# Designing a nanobody against a STAS/SEC14 domain protein

The starting design is a 114-residue nanobody, and its target is a STAS/SEC14 domain-containing protein from Paracoccaceae.

Starting design: QVQLVESGGGLVQAEGSLRLSCLVSGDDISDSTLGWYRQAPGKQREFVARIQSYQPPAYADSVRGRFTISKDNSKKTLYLQMGSLQPEDTAVYYCRLASYGLYWGQGTQVTVSS

Target: MPHRYRIQPERELATFLFNGKLTVAEGAELFLDYVRAADFNPQHVMLCDARGVTEIEASFLSIFTKVARLAPELSRFRHPVVSVVLVSNQTVFGYVRMLEQILDMTTVIKMRPVWTEEEALALAGRTELSFASLFAT

The two are predicted to dock like this:
């Protein structure tokens, strides 16, 4: 699977890994699977590794429309929560900034793109030195 | 431009107390992660305490129960209340802000005498 998540209740953390081509539909499907998981907790920090994304098939309109359609699921987040997205190129950064602004207008999810593992771990409130242990299979 | 300025360090006797402050300018701290780190002479900088706006505070084992981290969003200020101070707590204390990047203060000296 090029896109996956793992819930780590002992760490109060959910990790997401994205690789290759990412479409709005695939991102939405993964998010729906996450919020419907038995061990889903809306207060878990979300830590996303998007450095492996090589192509995004999306537009402002497609993202805005999908977020609006997911409003029932997004309303499960009743308290502010951080979603940190580690990126490695400007195109992905731009799409994450776009999603951040849309979510900030319509949800309590505080999404932020960052460029280094150190920045991502710090913003997510983690003391680990790298992603390795958090993303181990 | 984000700047962090620590204050409140000084010389204190063992078992004493100090309160450190860190004033943040150039950013809002409501949705950020803030923390205290310290560096003793000849040692690596180490984590002391962390506060996120939406999660409980976290502490290094060596300071748990003695130190309390807090913040005031309206004053853009991070605090560290240090109690039961020991000579081993002697260090330069740094505040750190994580937001869209990482920002460090210049540090404040805490010296605990026996």
């Amino acid at each position: 699977m090029p896109h996956r998540y793992r819930i780590q209740p002992e760490r109060e953390l959910a990790t997401f890994l994205f690789n290759g081509k990412l479409t709005v539909a695939e991102g939405a499907e993964l998010f729906l699977d996450y919020v419907r998981a038995a061990d889903f907790n809306p207060q878990h920090v979300m830590l996303c590794d998007a450095r492996g994304v090589t192509e995004i098939e999306a537009s402002f309109l497609s993202i805005f429309t999908k977020v609006a359609r997911l409003a029932p699921e997004l309303s499960r987040f009743r308290h502010p929560v951080v979603s940190v997205v580690l990126v490695s190129n400007q195109t992905v950064f731009g799409y994450v900034r776009m999603l951040e602004q849309i979510l900030d207008m319509t949800t309590v999810i505080k999404m932020r793109p960052v460029w280094t593992e150190e920045e991502a771990l710090a913003l997510a409130g983690r003391t680990e030195l790298s992603f390795a242990s958090l993303f181990a299979t | 431009q984000v700047q962090l300025v620590e204050s409140g360090g000084g010389l204190v006797q063992a078992e004493g107390s100090l309160r450190l402050s860190c004033l943040v300018s150039g950013d809002d701290i409501s949705d950020s992660t803030l923390g205290w780190y310290r560096q003793a002479p000849g040692k690596q900088r180490e984590f002391v305490a962390r506060i996120q706006s939406y999660q409980p505070p976290a502490y290094a084992d060596s300071v748990r129960g003695r130190f309390t981290i807090s913040k005031d969003n309206s004053k853009k200020t991070l605090y560290l209340q240090m109690g039961s101070l020991q000579p081993e707590d002697t260090a330069v204390y740094y505040c750190r802000l994580a937001s869209y990047g990482l920002y460090w203060g210049q540090g404040t000296q805490v010296t605990v005498s026996s």

Residues are numbered sequentially along each chain, not by an antibody scheme. All structures and binding changes here come from a model's prediction of each interface, not from measurement.

All three of the nanobody's binding loops, or CDRs, meet the target. In CDR1, T33 rests on the target's helical A122 and L123, while D31 lies against target K110. In CDR2, R50 and Q52 meet G125 in the target loop after that helix, Y54 touches target P80, and Q55 hydrogen-bonds to the backbone of target Q43. CDR3 lines up R96, A98 and L102 along the same helix, while Y100 reaches target R97, E100 and R112. The framework adds F47, against target T127.

Each round changes the baseline, meaning the best design so far.

Round 1. D31Y+T33F+A98I enlarges three binder residues. D31 touches target K110, while T33 and A98 both sit on target A122 and L123. The variant ranks worse than the starting design, and the model cannot place it with confidence. Crowding against the helix is a plausible cause, though the three effects cannot be separated.

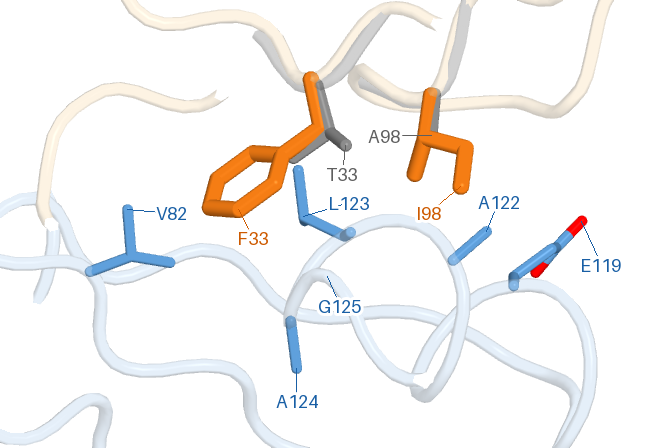
T33F and A98I overlaid on the baseline pose near target A122 and L123, with old side chains in gray, new ones in orange and target residues in blue. Only one of the repeated predictions is pictured each time, with dashes for its possible hydrogen bonds; the text counts only contacts that most of the models share.

Round 2. R50Q replaces an arginine that touches target G125 and hydrogen-bonds to its backbone. The substitution is predicted to be beneficial and joins the baseline. Glutamine keeps both interactions, and elsewhere the binder gains a salt bridge from D31 to target R112, a hydrogen bond from T33 to target A122, and contact between Y54 and target K110. Bonding to backbone needs no charge, and a shorter, neutral side chain may let the loops settle more comfortably.

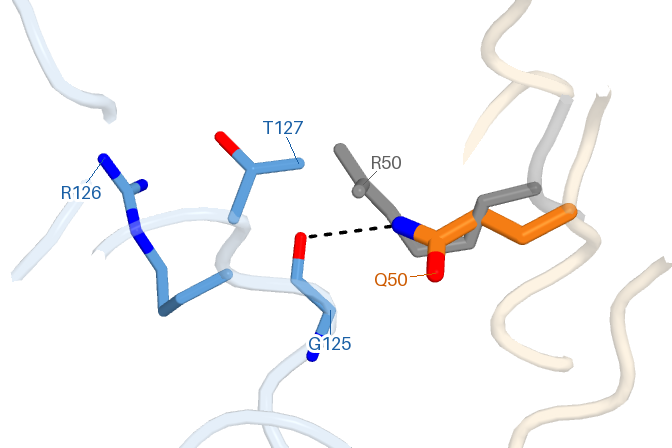
R50Q beside target G125, R126 and T127.

Round 3. L102V shortens the CDR3 leucine that leans on target E118. This variant ranks far worse than the baseline, and no reliable binding pose emerges. Valine has less reach and branches closer to the backbone, but the contacts do not explain so large a drop.

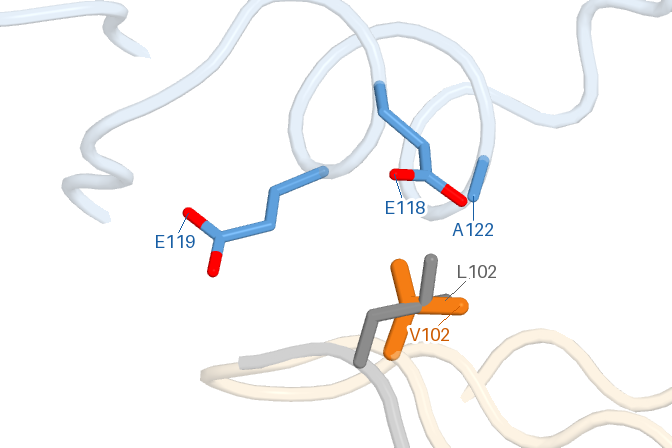
L102V with target E118, E119 and A122.

Round 4. T33I+Y100E+G101M alters two loops. Binder T33 hydrogen-bonds to the backbone of target A122 and L123, Y100 bonds to target R97, E100 and R112, and G101 grazes target E119. The result is expected to be a much weaker binder. Its placement is uncertain, but possible costs include extra bulk at position 33, the loss of an aromatic ring, and a new negative charge near the target's own E100.

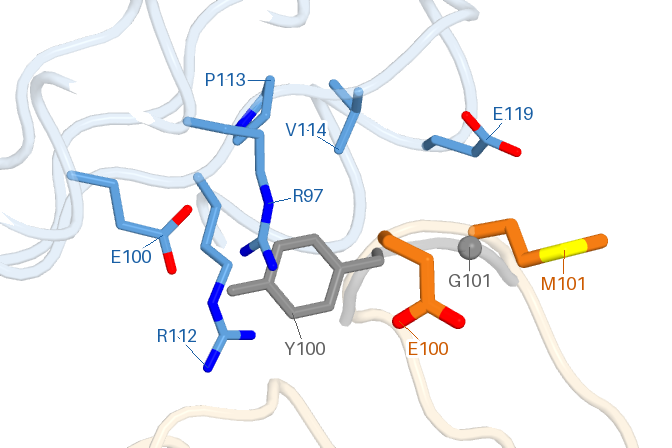
Y100E and G101M overlaid on the baseline pose near target R97, E100, R112 and E119.

Round 5. In D31N+G101H+L102D, the residues replaced are the aspartate paired with target R112, the glycine beside target E119 and the leucine on target E118. The combination is predicted to be strongly deleterious, and it yields no dependable pose. Electrostatics may be involved, since asparagine cannot form the salt bridge and the new aspartate would face two target glutamates.

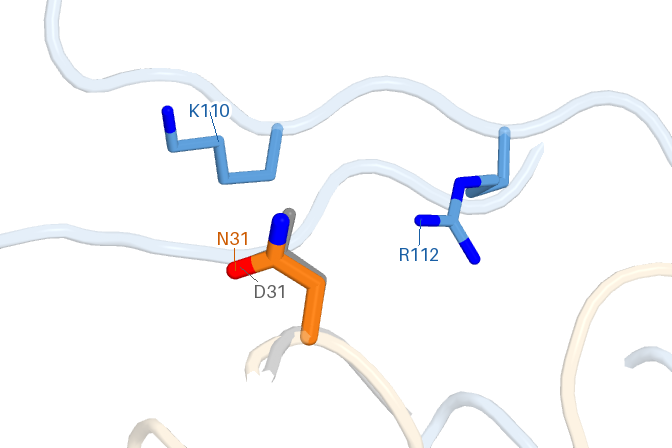
D31N overlaid on the baseline pose beside target K110 and R112.

Round 6. T33A+S53P+L102V changes one residue in each CDR. T33 bonds to the backbone of target A122 and L123, S53 has no consistent partner, and L102 touches target E118. The trio ranks better, and all three are carried forward. A33 nestles against target A122 and L123, P53 just brushes L123, and V102 keeps the E118 contact. Binder D31 trades its salt bridge with target R112 for a backbone hydrogen bond. Alanine may fit the helix more closely, and proline may steady CDR2, but neither is tested alone here. L102V is very costly by itself in round 3, so its effect appears to depend on its companions.

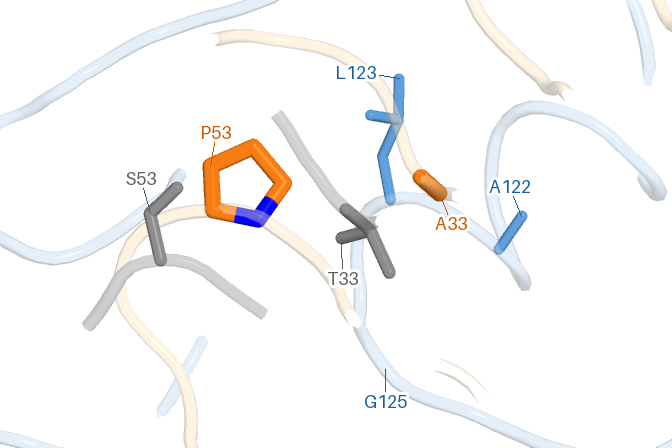
T33A and S53P near target A122, L123 and G125.

Round 7. S32W+A33M+Q55L puts hydrophobic side chains around target L123. Binder S32 skims that residue, A33 sits on it, and Q55 now touches target V45 while bonding to the backbone of target L123 and G125. The variant ranks far worse, with no trustworthy pose. Leucine cannot make glutamine's side-chain hydrogen bonds, and tryptophan and methionine may be too large for the space.

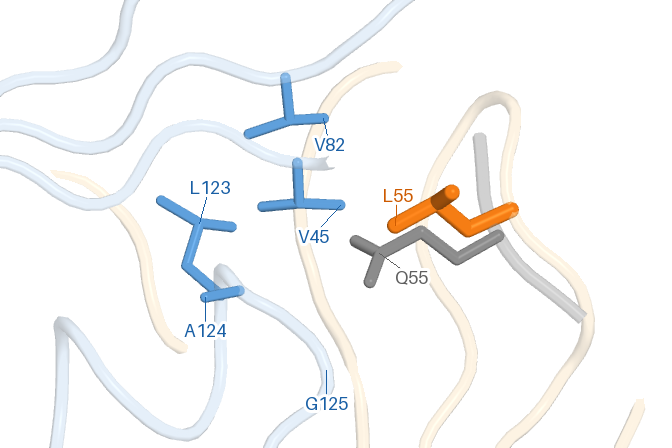
Q55L among target V45, V82, L123 and G125.

Round 8. D31W+Q55W+Y100H replaces three hydrogen-bonding residues. D31 has a backbone bond with target R112, Q55 bonds to target L123 and G125, and Y100 bonds to target R97 while touching F93. A much weaker binder is expected, and the model finds no convincing placement. Two tryptophans may be hard to accommodate, and histidine lacks tyrosine's reach.

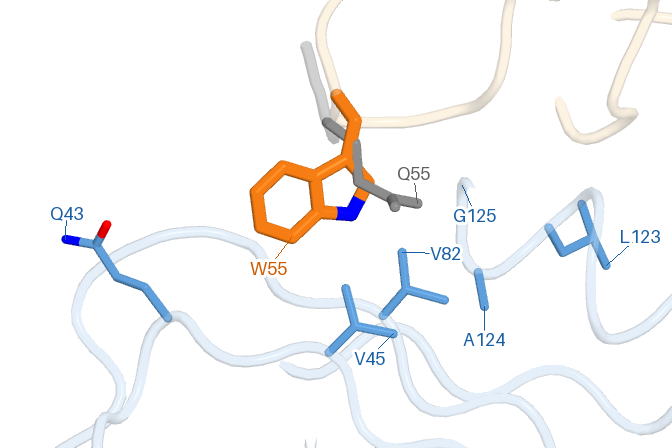
Q55W with target Q43, V45, L123 and G125.

Round 9. P53G+Y100W+V102S swaps the proline at the edge of target L123, the tyrosine against target F93 and R97, and the valine on target E118. Together they are predicted to be highly deleterious. Without a reliable pose, the cause could be a looser CDR2, a larger ring lacking tyrosine's hydroxyl, reduced packing at position 102, or some mixture.

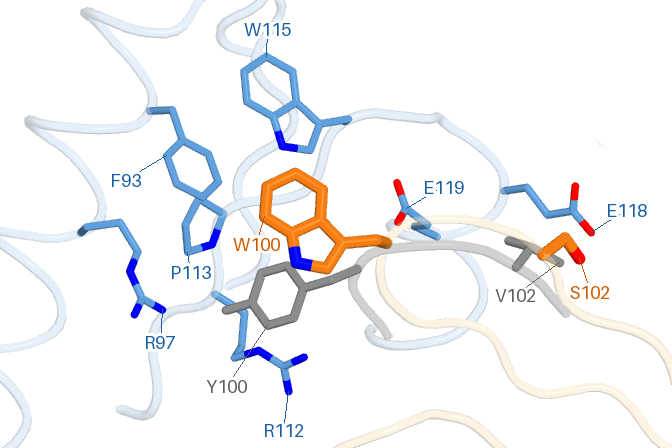
Y100W and V102S overlaid on the baseline pose near target F93, R97 and E118.

Round 10. S32R+R96V+G101D redistributes the binder's charges. S32 lightly touches target L123, R96 forms a salt bridge with target E118, and G101 makes a backbone hydrogen bond with target E119. This design ranks far worse, and its position on the target is unresolved. Removing a positive charge and adding a negative one beside two glutamates probably makes CDR3 a poorer match.

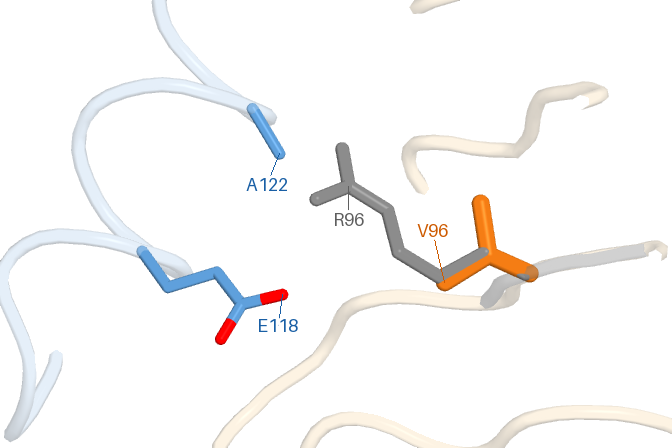
R96V overlaid on the baseline pose beside target E118 and A122.

Round 11. Q52A trims the CDR2 glutamine lying against target G125 down to a methyl group. The variant ranks far better and becomes the baseline. Alanine itself makes only glancing contact with target A122, L123 and G125, but binder Q50 shifts its hydrogen bonding from the backbone of target A122 to that of G125 and R126. Removing bulk likely gives this neighbor a better approach to the target loop.

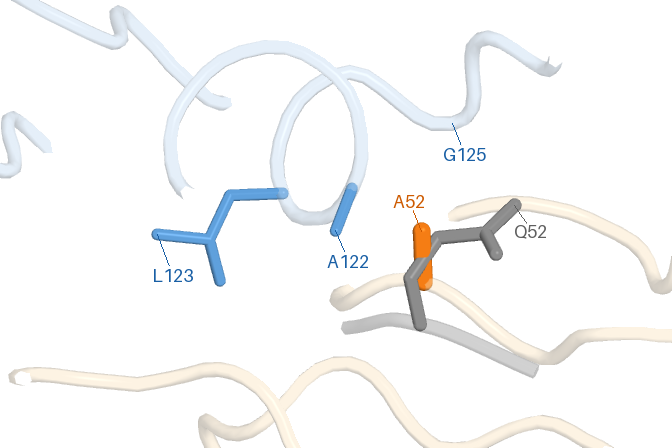
Q52A near target A122, L123 and G125.

Round 12. V102Q puts a longer, polar side chain in place of the valine on target E118. It is expected to be a weaker binder than the baseline. Q102 hydrogen-bonds to target E118 and, through backbone, to E119, while Y100 gains contacts with target R97 and E100. However, binder D31, Q50 and G101 lose their bonds to target R112, G125 and E119, respectively. The local gains seem to come at the expense of the wider fit.

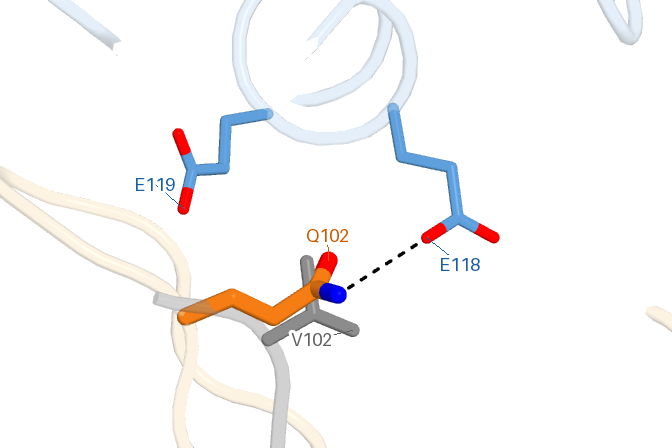
V102Q beside target E118 and E119.

Round 13. S99T adds a methyl group to the serine that hydrogen-bonds to target R112. The change is predicted to be neutral, so the baseline keeps serine. Threonine loses the bond and only skims the arginine, suggesting that this particular bond contributes little.

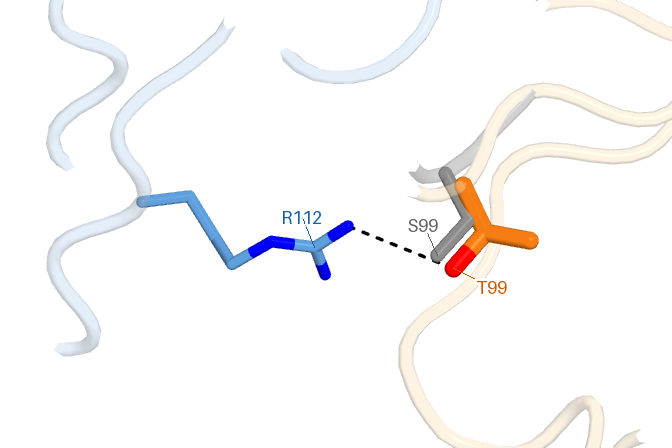
S99T next to target R112.

Round 14. A33I+A52S+Y100G changes the two alanines near target A122 and L123, along with the tyrosine that now rests on target R112. The set ranks far worse and cannot be placed reliably. Glycine removes all of the ring's packing, and isoleucine may crowd the helix. The serine's share is unknown.

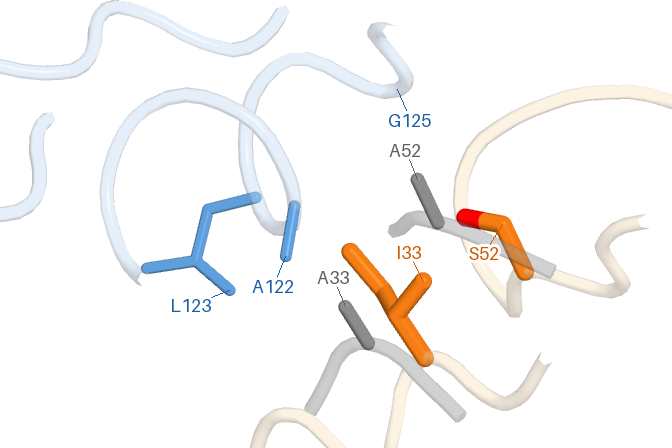
A33I and A52S with target A122, L123 and G125.

Round 15. A33V+S99G+Y100R alters the alanine on target A122 and L123, plus two CDR3 residues that contact target R112. The prediction is strongly deleterious, with no clear pose. The new arginine could be repelled by target R97 and R112, while valine adds bulk and glycine may loosen the loop.

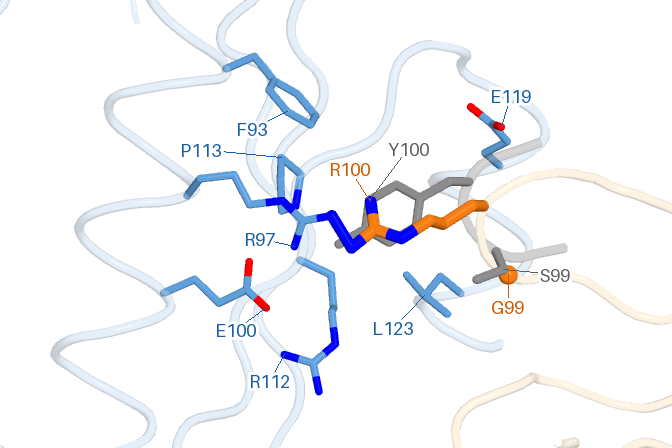
Y100R and S99G near target R97, E100 and R112.

Round 16. P53G, on its own, removes the proline that now sits against target L123. This variant is expected to be a much weaker binder. Glycine just grazes target V82, binder A33 loses contact with target A122, and Q50 loses its bond to target R126, although D31 regains its salt bridge with target R112. Proline probably supplies both a nonpolar contact and a loop shape that positions its neighbors.

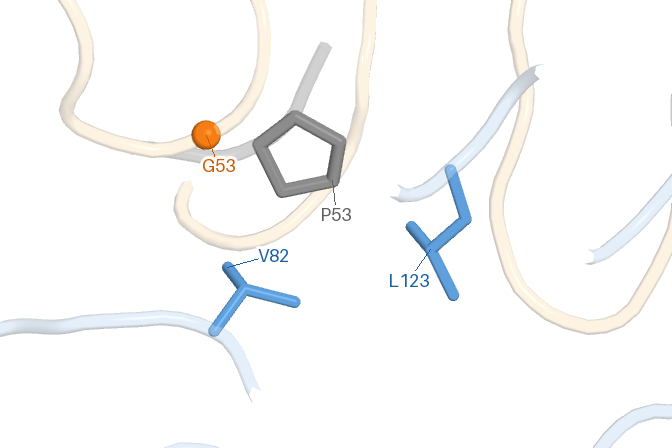
P53G beside target V82 and L123.

Round 17. Y54V+Q55Y+V102R replaces the tyrosine on target P80 and K110, the glutamine bonded to target L123 and G125, and the valine on target E118. The design ranks far worse, and its binding pose is uncertain. Arginine might seem suited to a glutamate, but any benefit could be outweighed by lost packing and hydrogen bonds in CDR2.

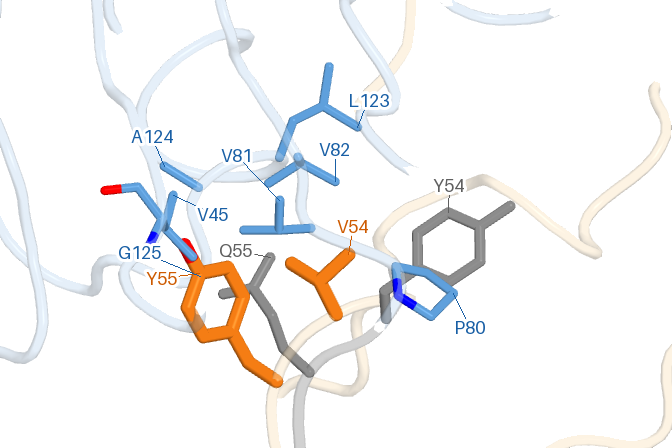
Q55Y and Y54V overlaid on the baseline pose near target V45, P80, L123 and G125.

The best design overall comes from round 11. It carries T33A+R50Q+Q52A+S53P+L102V, ranks far better than the starting design, and has a confidently predicted interface.

Final design: QVQLVESGGGLVQAEGSLRLSCLVSGDDISDSALGWYRQAPGKQREFVAQIAPYQPPAYADSVRGRFTISKDNSKKTLYLQMGSLQPEDTAVYYCRLASYGVYWGQGTQVTVSS

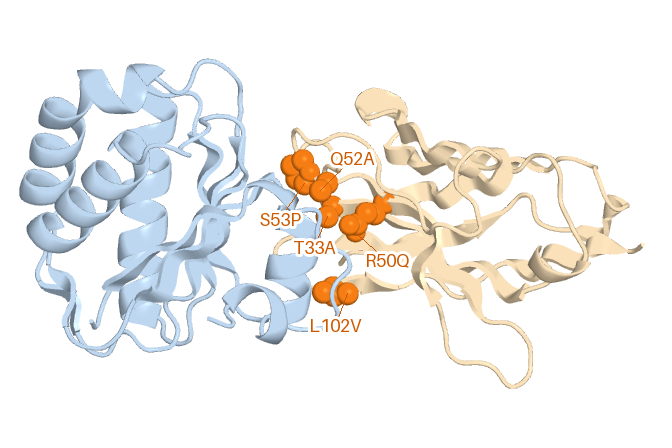
The final complex, with the target in pale blue, the binder in pale orange and side chains that differ from the start as orange spheres.

Against this target, the predictions favor a close fit around the helix ending near L123 and the loop that follows. On the binder, that means small side chains at 33 and 52, proline at 53, and glutamines at 50 and 55 to hydrogen-bond with the target's backbone. Single substitutions support Q50, A52 and P53, while the case for A33 and Q55 rests on combined changes. Binder F47 and Y54 add aromatic contacts on either side.

In CDR3, the favored design pairs R96 with target E118, keeps G101 beside target E119, and lays Y100 against target R112, which also has a backbone bond with binder D31. Every variant lacking Y100 ranks far worse, though each carries other substitutions too. Position 99 tolerates serine or threonine. At 102, valine is preferred to glutamine, but its fit depends on the rest of the design.

The predictions argue against a flexible glycine at 53 and, less directly, against bulk facing the helix or negative charge near target E118 and E119. Above all, they favor compact side chains at the helix and neutral hydrogen-bond donors that can reach the target backbone beyond it.